Reading a nanobody interface on ZapA

The nanobody covers a helical surface of the cell division protein ZapA from Cohaesibacter, where methionines and other hydrophobic side chains lie between polar and acidic ones. All structures and binding outcomes here are computational predictions, and none has been measured.

The target sequence, which may be a single domain: MVQVSVSINGRAYRMACEDGQEEHLLALSRRFDAMIEQLKESFGEIGDQRLTVMAGIMAMDLLAEADGKVKALNEEISALRDARSAVMEKSEGDQEALAERIDKASEQLEKLSKVLLES

The starting nanobody: QVQLVESGGGSVQAGGSLRLSCVASGDTFSIRIAGWFRQAPGKEREGVAALYTRLGFTYYADSVKGRFTVSLDNAKNTVYLQMNSLKPEDTALYYCAAARDQLINVGNPKDYDYWGQGTQVTVSA

This is the structural model for those sequences.
Amino acid sequence: MVQVSVSINGRAYRMACEDGQEEHLLALSRRFDAMIEQLKESFGEIGDQRLTVMAGIMAMDLLAEADGKVKALNEEISALRDARSAVMEKSEGDQEALAERIDKASEQLEKLSKVLLES
Amino acid sequence: QVQLVESGGGSVQAGGSLRLSCVASGDTFSIRIAGWFRQAPGKEREGVAALYTRLGFTYYADSVKGRFTVSLDNAKNTVYLQMNSLKPEDTALYYCAAARDQLINVGNPKDYDYWGQGTQVTVSA
């Protein structure tokens, strides 16, 4: 366990994290701080607590949108896998049908050959 | 692409009210912020009000707080600006604007992606 100091809206917070997670935590805190700064540019001095809550809600909305995109992409992947399987099944069926036609033609040629030789 | 069409402008006496409408069409689901701007002759375009379309946060310039209200009717894809207690200094060409990115400065016209052609509001003394 190590301690990392993150800065959010000009205030320092010490947080414990697992070894090796320091840069990830710092990166997340910089992203969140940037959201607060953008909101502050738009709304001005409306209170630090209010700005932080607004940024949290905005971050949760971005997460919900990303979850929706992941769900939609997973559904598309599933549909493409199904379409690929259908194409492969049809190709196998076509190969089997062609093999049967070749076999049938070979049998007919063999019968004809026997008739001609007996004569 | 998004098309924005403003309406509702006109002439009123000081103290009067007007309601501006901005109808959006096209890819309206991508819009995260709807904003109202105004430009008086010889002045720069300035932000008046903005609405975060998913989150419902509202922004107002100090000069219009308490007098103007921005609202959204999702069913009609229409953003409204209710302007009450109008003053001669509110006289301007009013523009509707929209942005796809909600991490913008809502008062900065350069951060908006789509614009209407404007509707004139004239307030006489």
């Amino acid at each position: 366990m190590v301690q990392v100091s993150v800065s959010i809206n000009g205030r320092a917070y010490r947080m414990a994290c697992e070894d090796g997670q320091e840069e990830h935590l710092l990166a997340l805190s910089r992203r969140f701080d940037a959201m607060i700064e953008q909101l502050k540019e738009s709304f001005g001095e409306i209170g630090d607590q209010r700005l932080t809550v607004m940024a949290g809600i905005m971050a949760m909305d971005l997460l919900a949108e990303a979850d929706g995109k992941v769900k939609a992409l997973n559904e598309e992947i599933s549909a493409l896998r199904d379409a690929r399987s259908a194409v492969m099944e049809k190709s196998e069926g076509d190969q089997e049908a062609l093999a049967e036609r070749i076999d049938k033609a070979s049998e007919q040629l063999e019968k004809l050959s026997k008739v001609l030789l007996e004569s | 692409q998004v098309q924005l069409v403003e309406s509702g402008g006109g002439s009123v006496q000081a103290g009067g009210s007007l309601r501006l409408s901005c109808v959006a069409s096209g890819d309206t689901f991508s819009i995260r912020i709807a904003g109202w701007f105004r430009q008086a002759p010889g002045k720069e375009r300035e932000g008046v009000a903005a609405l975060y379309t998913r989150l419902g946060f509202t922004y107002y310039a100090d000069s219009v707080k308490g007098r103007f209200t921005v609202s959204l009717d999702n069913a009609k894809n229409t953003v409204y600006l209710q302007m009450n207690s109008l003053k001669p200094e509110d006289t301007a060409l009013y523009y509707c604007a929209a942005a796809r990115d909600q991490l913008i400065n809502v008062g900065n016209p350069k951060d908006y992606d789509y614009w209407g052609q404007g509707t004139q509001v004239t307030v006489s003394a």

Numbering is sequential along each chain, with no antibody scheme. At the start, the binder's CDR2 loop packs against target Ser42, Phe43, Met54, Met58 and Asp61, while CDR3 meets Met35, Gln38, Ser42 and Met58. Binder Arg32 and Arg54 form salt bridges with target Glu65 and Asp61, respectively. Each candidate mutates the incumbent, the best binder so far, and is compared with it.

Q: What comes of mutating tyrosine 52 to glycine and phenylalanine 57 to methionine?

A: The candidate ranks far worse. Tyr52 packs against target Phe43 and Met58, and Phe57 against target Met54; without these rings, no reliable complex is predicted. Lost hydrophobic packing is a plausible cause, but the pair does not reveal which mutation matters more.

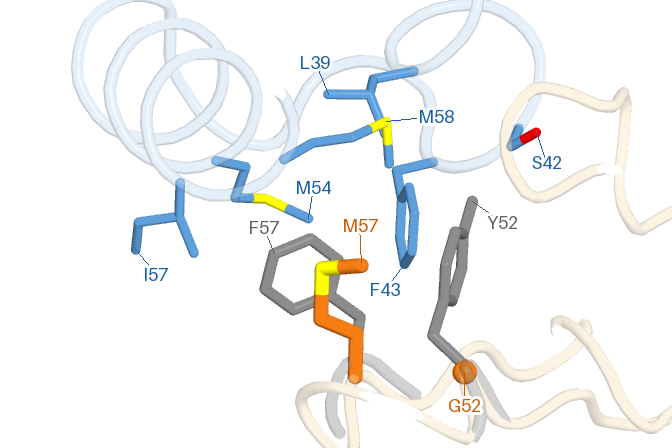
Tyrosine 52 to glycine and phenylalanine 57 to methionine, overlaid on the earlier pose near target Phe43, Met54 and Met58, with old side chains gray, new ones orange and target residues blue. Each close-up shows one of several predicted models, with close polar atoms joined by dashes; a bond that most other predictions lack is treated as absent in the text.

Q: How do isoleucine 104 to valine and valine 106 to isoleucine fare together?

A: They score below the incumbent. In CDR3, Ile104 makes backbone hydrogen bonds to target Gln38 and Ser42, and Val106 to Ser42. The new residues have the same backbone groups, yet the binding pose becomes uncertain, so these contacts do not explain the decline.

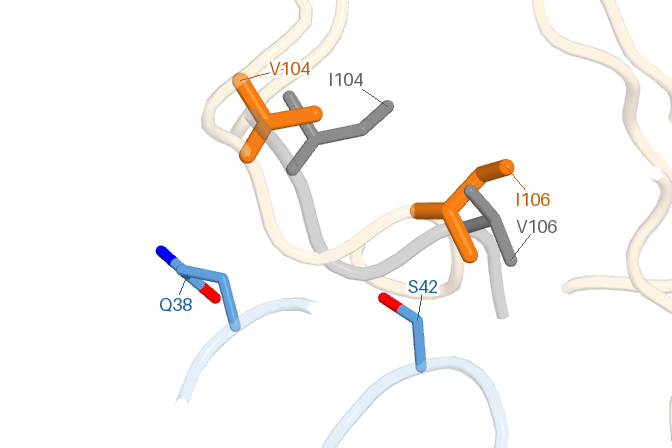
Isoleucine 104 to valine and valine 106 to isoleucine, with target Gln38 and Ser42.

Q: What about isoleucine 104 to aspartate?

A: This is expected to hurt greatly. The backbone bonds to target Gln38 and Ser42 give way to a complex that cannot be placed with confidence. A charge replacing a branched hydrocarbon may unsettle the loop that presents those bonds.

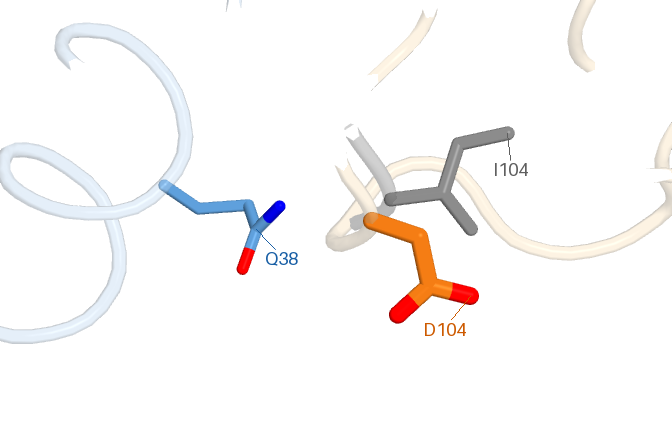
Isoleucine 104 to aspartate, overlaid on the earlier pose beside target Gln38.

Q: How does leucine 55 to phenylalanine compare?

A: It is far inferior by the score. Leu55, in CDR2, rests against target Met58 and Asp61, whereas the phenylalanine version has no dependable pose. Both are hydrophobic, which suggests that the broad, rigid ring has the wrong shape for this space.

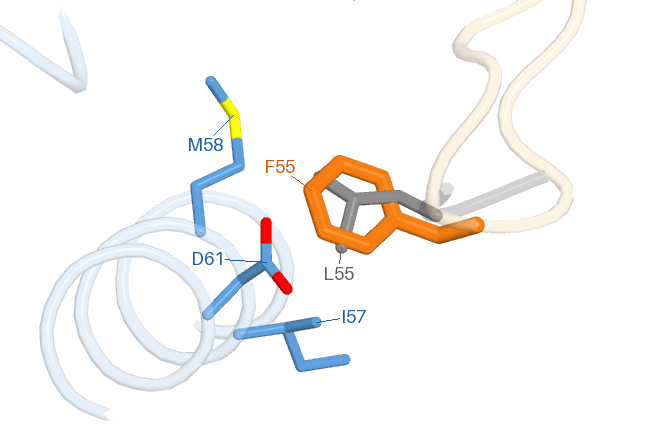
Leucine 55 to phenylalanine, with target Ile57, Met58 and Asp61.

Q: What follows from phenylalanine 57 to leucine together with isoleucine 104 to valine?

A: The pair ranks much worse. Neither the packing of Phe57 on target Met54 nor the backbone bonds of Ile104 can be traced in the uncertain model. Leucine offers less surface than a ring, though this candidate alone cannot separate the two mutations.

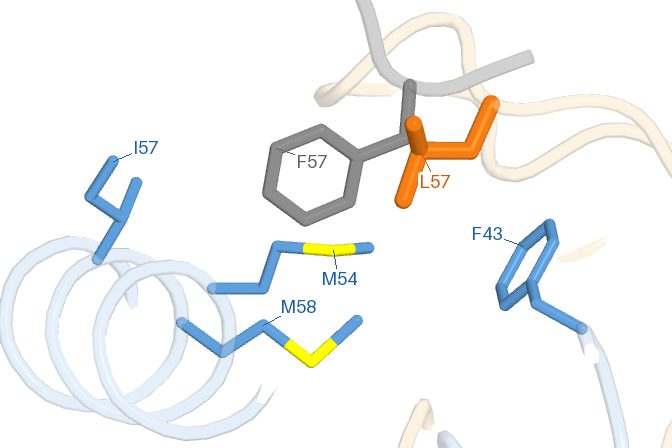
Phenylalanine 57 to leucine, with target Phe43, Met54, Ile57 and Met58.

Q: And isoleucine 104 to tyrosine?

A: It scores far below the incumbent. No trustworthy pose remains to show the bonds to target Gln38 and Ser42. Since bulky tyrosine and charged aspartate both fare badly, this position may need a compact, nonpolar side chain even though its contacts run through the backbone.

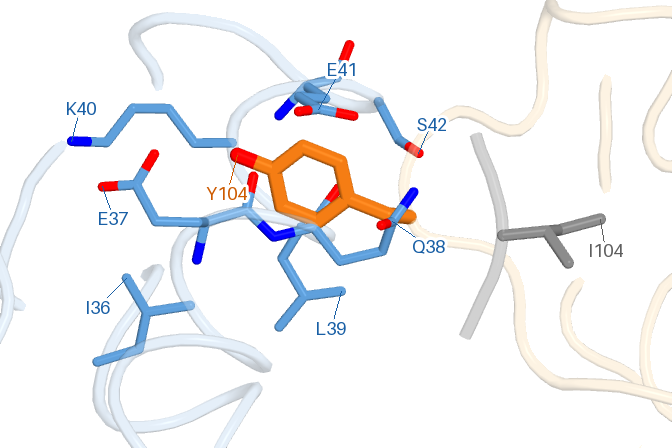
Isoleucine 104 to tyrosine, overlaid on the earlier pose near target Gln38, Glu41 and Ser42.

Q: What does leucine 55 to isoleucine do?

A: It ranks better and becomes the incumbent. Ile55 keeps the packing on target Met58 and Asp61, while binder Arg54 gains packing on Asp61 and binder Phe57 reaches target Ile57. Isoleucine is the same size as leucine but branches nearer the backbone, which may seat the neighbouring CDR2 residues more snugly.

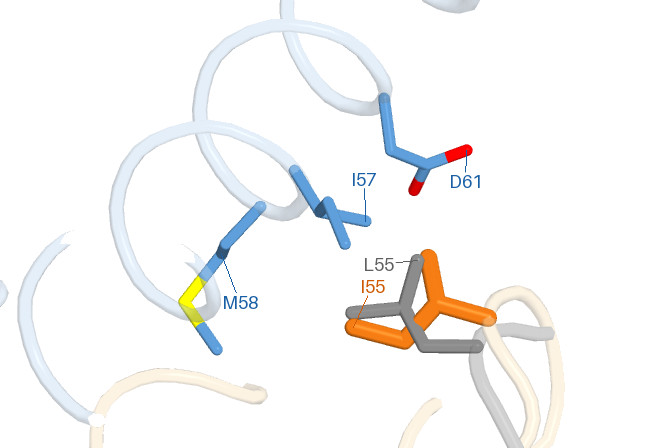
Leucine 55 to isoleucine, with target Ile57, Met58 and Asp61.

Q: How does tyrosine 52 to serine turn out?

A: The candidate is much inferior by the score. Serine retains a hydroxyl but lacks the ring that lies against target Phe43 and Met58, and the docking becomes unreliable. With only this position changed, the result points to a need for the ring's bulk or shape.

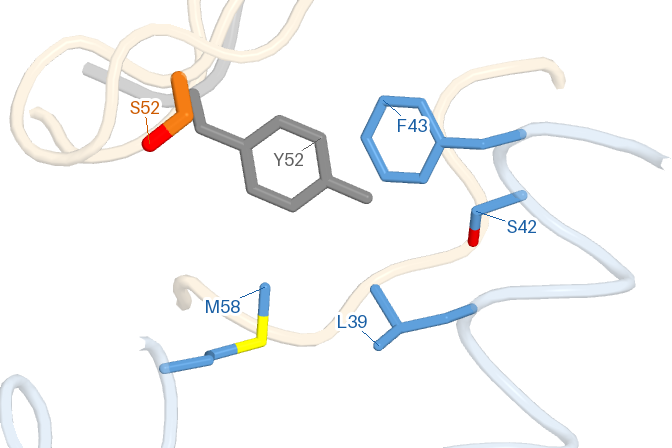
Tyrosine 52 to serine, with target Leu39, Ser42, Phe43 and Met58.

Q: What is the effect of isoleucine 55 to serine?

A: It is expected to hurt badly. Ile55 covers target Met58 and Asp61, and no convincing complex emerges with a small polar group in its place. Taken with the phenylalanine result, this suggests that the site suits a medium-sized aliphatic side chain.

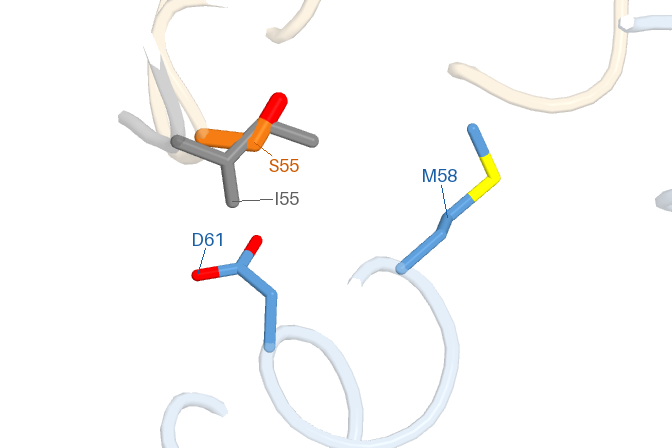
Isoleucine 55 to serine, with target Met58 and Asp61.

Q: Where does valine 106 to asparagine rank?

A: It ranks about level, so the incumbent stays. Asn106 preserves the backbone hydrogen bond to target Ser42, and binder Phe57 picks up target Met58 without a clear benefit. A bond made by the main chain can evidently survive this switch to a polar side chain.

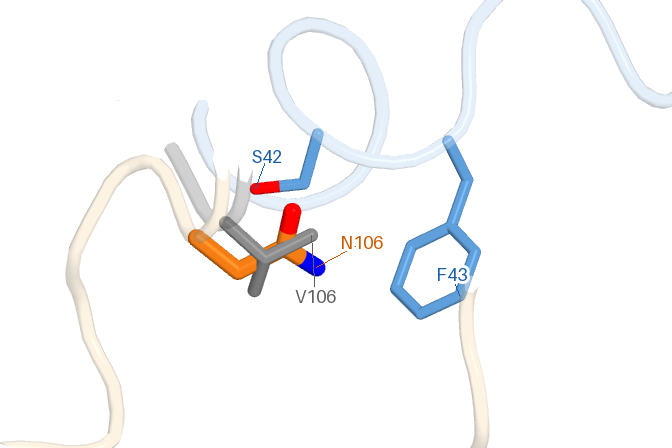
Valine 106 to asparagine, with target Ser42 and Phe43.

Q: What happens with threonine 58 to serine?

A: The score is essentially unchanged, and the mutation is not kept. Either residue at this CDR2 position only grazes target Phe43, so the missing methyl group probably has little to do. Binder Asn105 gains a backbone hydrogen bond to target Gln38, with no evident advantage.

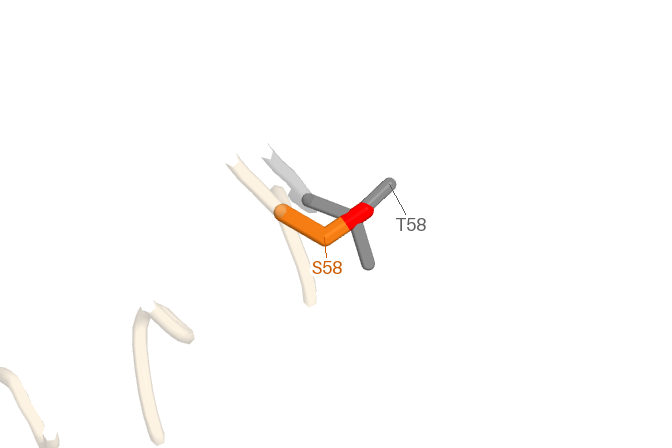
Threonine 58 to serine, with no target residue near enough to be drawn.

Q: How does isoleucine 104 to valine do on its own?

A: It scores about the same, leaving the incumbent in place. Val104 holds the backbone bond to target Ser42, though binder Leu103 slips off target Met58. This tolerance casts suspicion on the partner mutations at 106 and 57 in the earlier pairs, although those were made before Ile55 was in place.

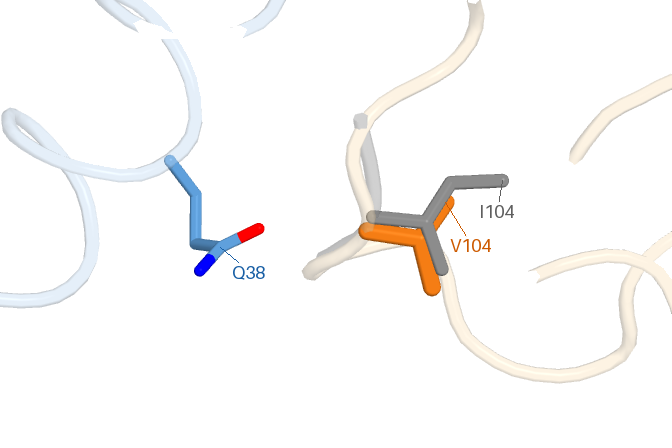
Isoleucine 104 to valine, beside target Gln38.

Q: What results from glutamine 102 to arginine?

A: This is expected to help, and it is carried forward. Gln102, in CDR3, packs only on target Met58. Arg102 keeps that contact, extends to target Leu62 and forms salt bridges with Asp61 and Glu65. Its long hydrocarbon stem and positive tip suit a spot where nonpolar surface meets acidic residues, apparently outweighing the contact that binder Ile55 loses with Met58.

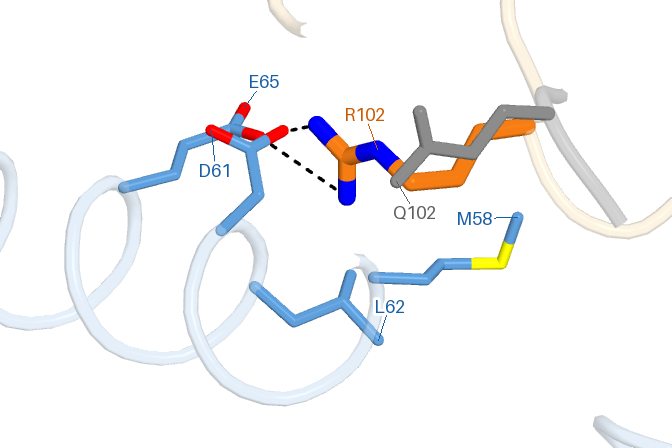
Glutamine 102 to arginine, with target Met58, Asp61, Leu62 and Glu65.

Q: How do phenylalanine 57 to tryptophan and leucine 103 to valine compare?

A: Together they score above the incumbent and replace it. Trp57 adds target Met58 to the packing on Met54 and Ile57, as a larger ring system might on a hydrophobic patch. Val103 retains target Met35 and Met58 and adds Gln38, while binder Tyr59 loses target Ser42. Neither mutation is tested alone, so the credit belongs to the pair.

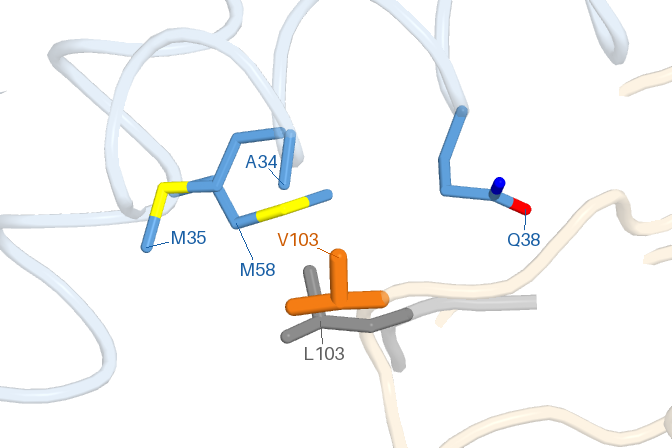
Leucine 103 to valine, with target Ala34, Met35, Gln38 and Met58.

Q: What of tryptophan 57 to leucine combined with arginine 102 to isoleucine?

A: The combination ranks far worse. It removes the ring covering target Met54, Ile57 and Met58, along with the charge that pairs with target Asp61 and Glu65. The resulting pose is too uncertain to read, and either loss or both could be responsible.

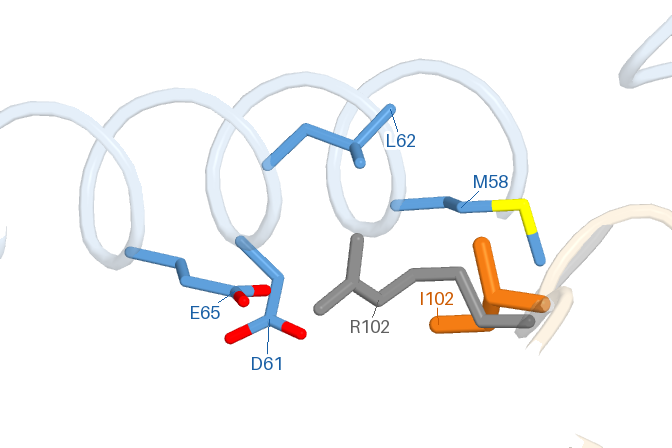
Arginine 102 to isoleucine, overlaid on the earlier pose near target Met58, Asp61, Leu62 and Glu65.

Q: How does tyrosine 52 to leucine fare?

A: It scores well below the incumbent, a large drop. Tyr52 now packs on target Phe43 alone, yet replacing it leaves no credible pose. As both leucine and serine fall short, hydrophobicity or a hydroxyl alone seems insufficient, and the aromatic ring may be what matters.

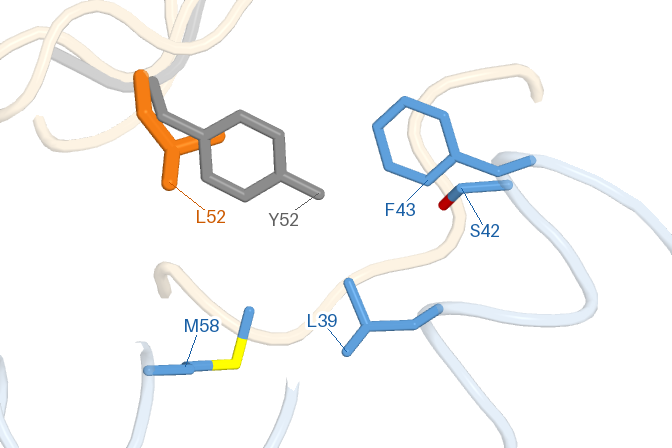
Tyrosine 52 to leucine, overlaid on the earlier pose near target Leu39, Ser42, Phe43 and Met58.

Q: What does arginine 54 to lysine bring?

A: It is far inferior by the score. Arg54, in CDR2, packs on target Asp61 and Glu65 and forms a salt bridge with Asp61, whereas Lys54 merely brushes Asp61. Both are positive, so arginine's reach and flat, hydrogen-bonding guanidinium group probably count for more than charge alone.

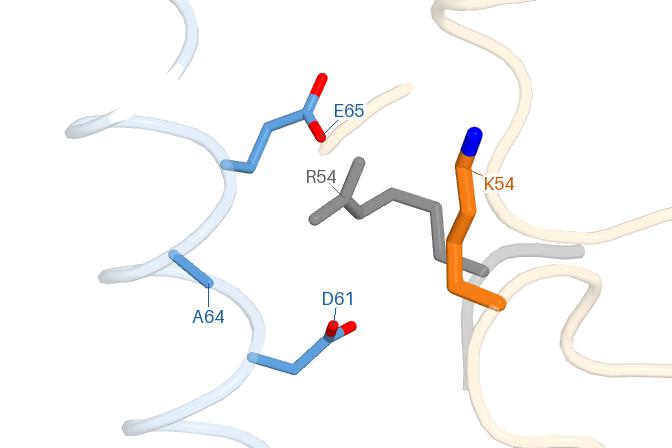
Arginine 54 to lysine, with target Asp61, Ala64 and Glu65.

The best design overall carries leucine 55 to isoleucine, phenylalanine 57 to tryptophan, glutamine 102 to arginine and leucine 103 to valine. It ranks far better than the start, with a confidently predicted interface.

Its sequence: QVQLVESGGGSVQAGGSLRLSCVASGDTFSIRIAGWFRQAPGKEREGVAALYTRIGWTYYADSVKGRFTVSLDNAKNTVYLQMNSLKPEDTALYYCAAARDRVINVGNPKDYDYWGQGTQVTVSA

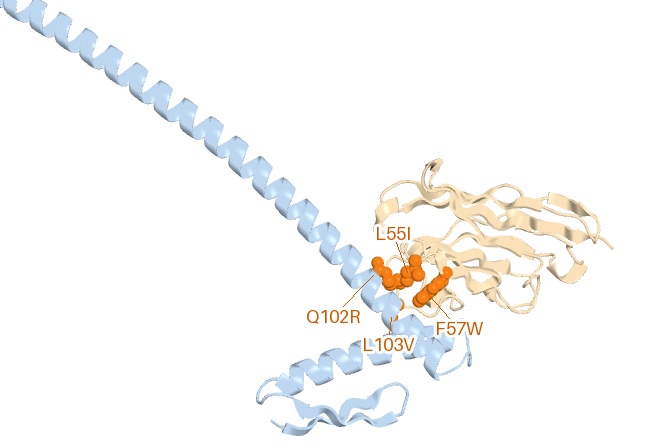
The final complex, with the target pale blue, the binder pale orange and side chains that differ from the start as orange spheres.

On this target, the predictions favor nonpolar cover for the hydrophobic patch and arginines along its acidic edge. Binder Tyr52 and Tyr59 meet target Phe43, and binder Ile55 fits against Met58 and Asp61. Binder Trp57 and Val103, favored as a pair, span target Met35, Met54, Ile57 and Met58. Binder Arg32, Arg54 and Arg102 engage the edge formed by target Asp61 and Glu65, while the backbone of binder residues 104 to 106 bonds to target Gln38 and Ser42.

The predictions leave room for serine at binder position 58, valine at 104 and asparagine at 106. They argue against removing the ring at 52, lysine at 54, phenylalanine or serine at 55, and aspartate or tyrosine at 104. Nonaromatic residues at 57 and isoleucine at 102 or 106 also look unfavorable, though that evidence comes only from paired mutations.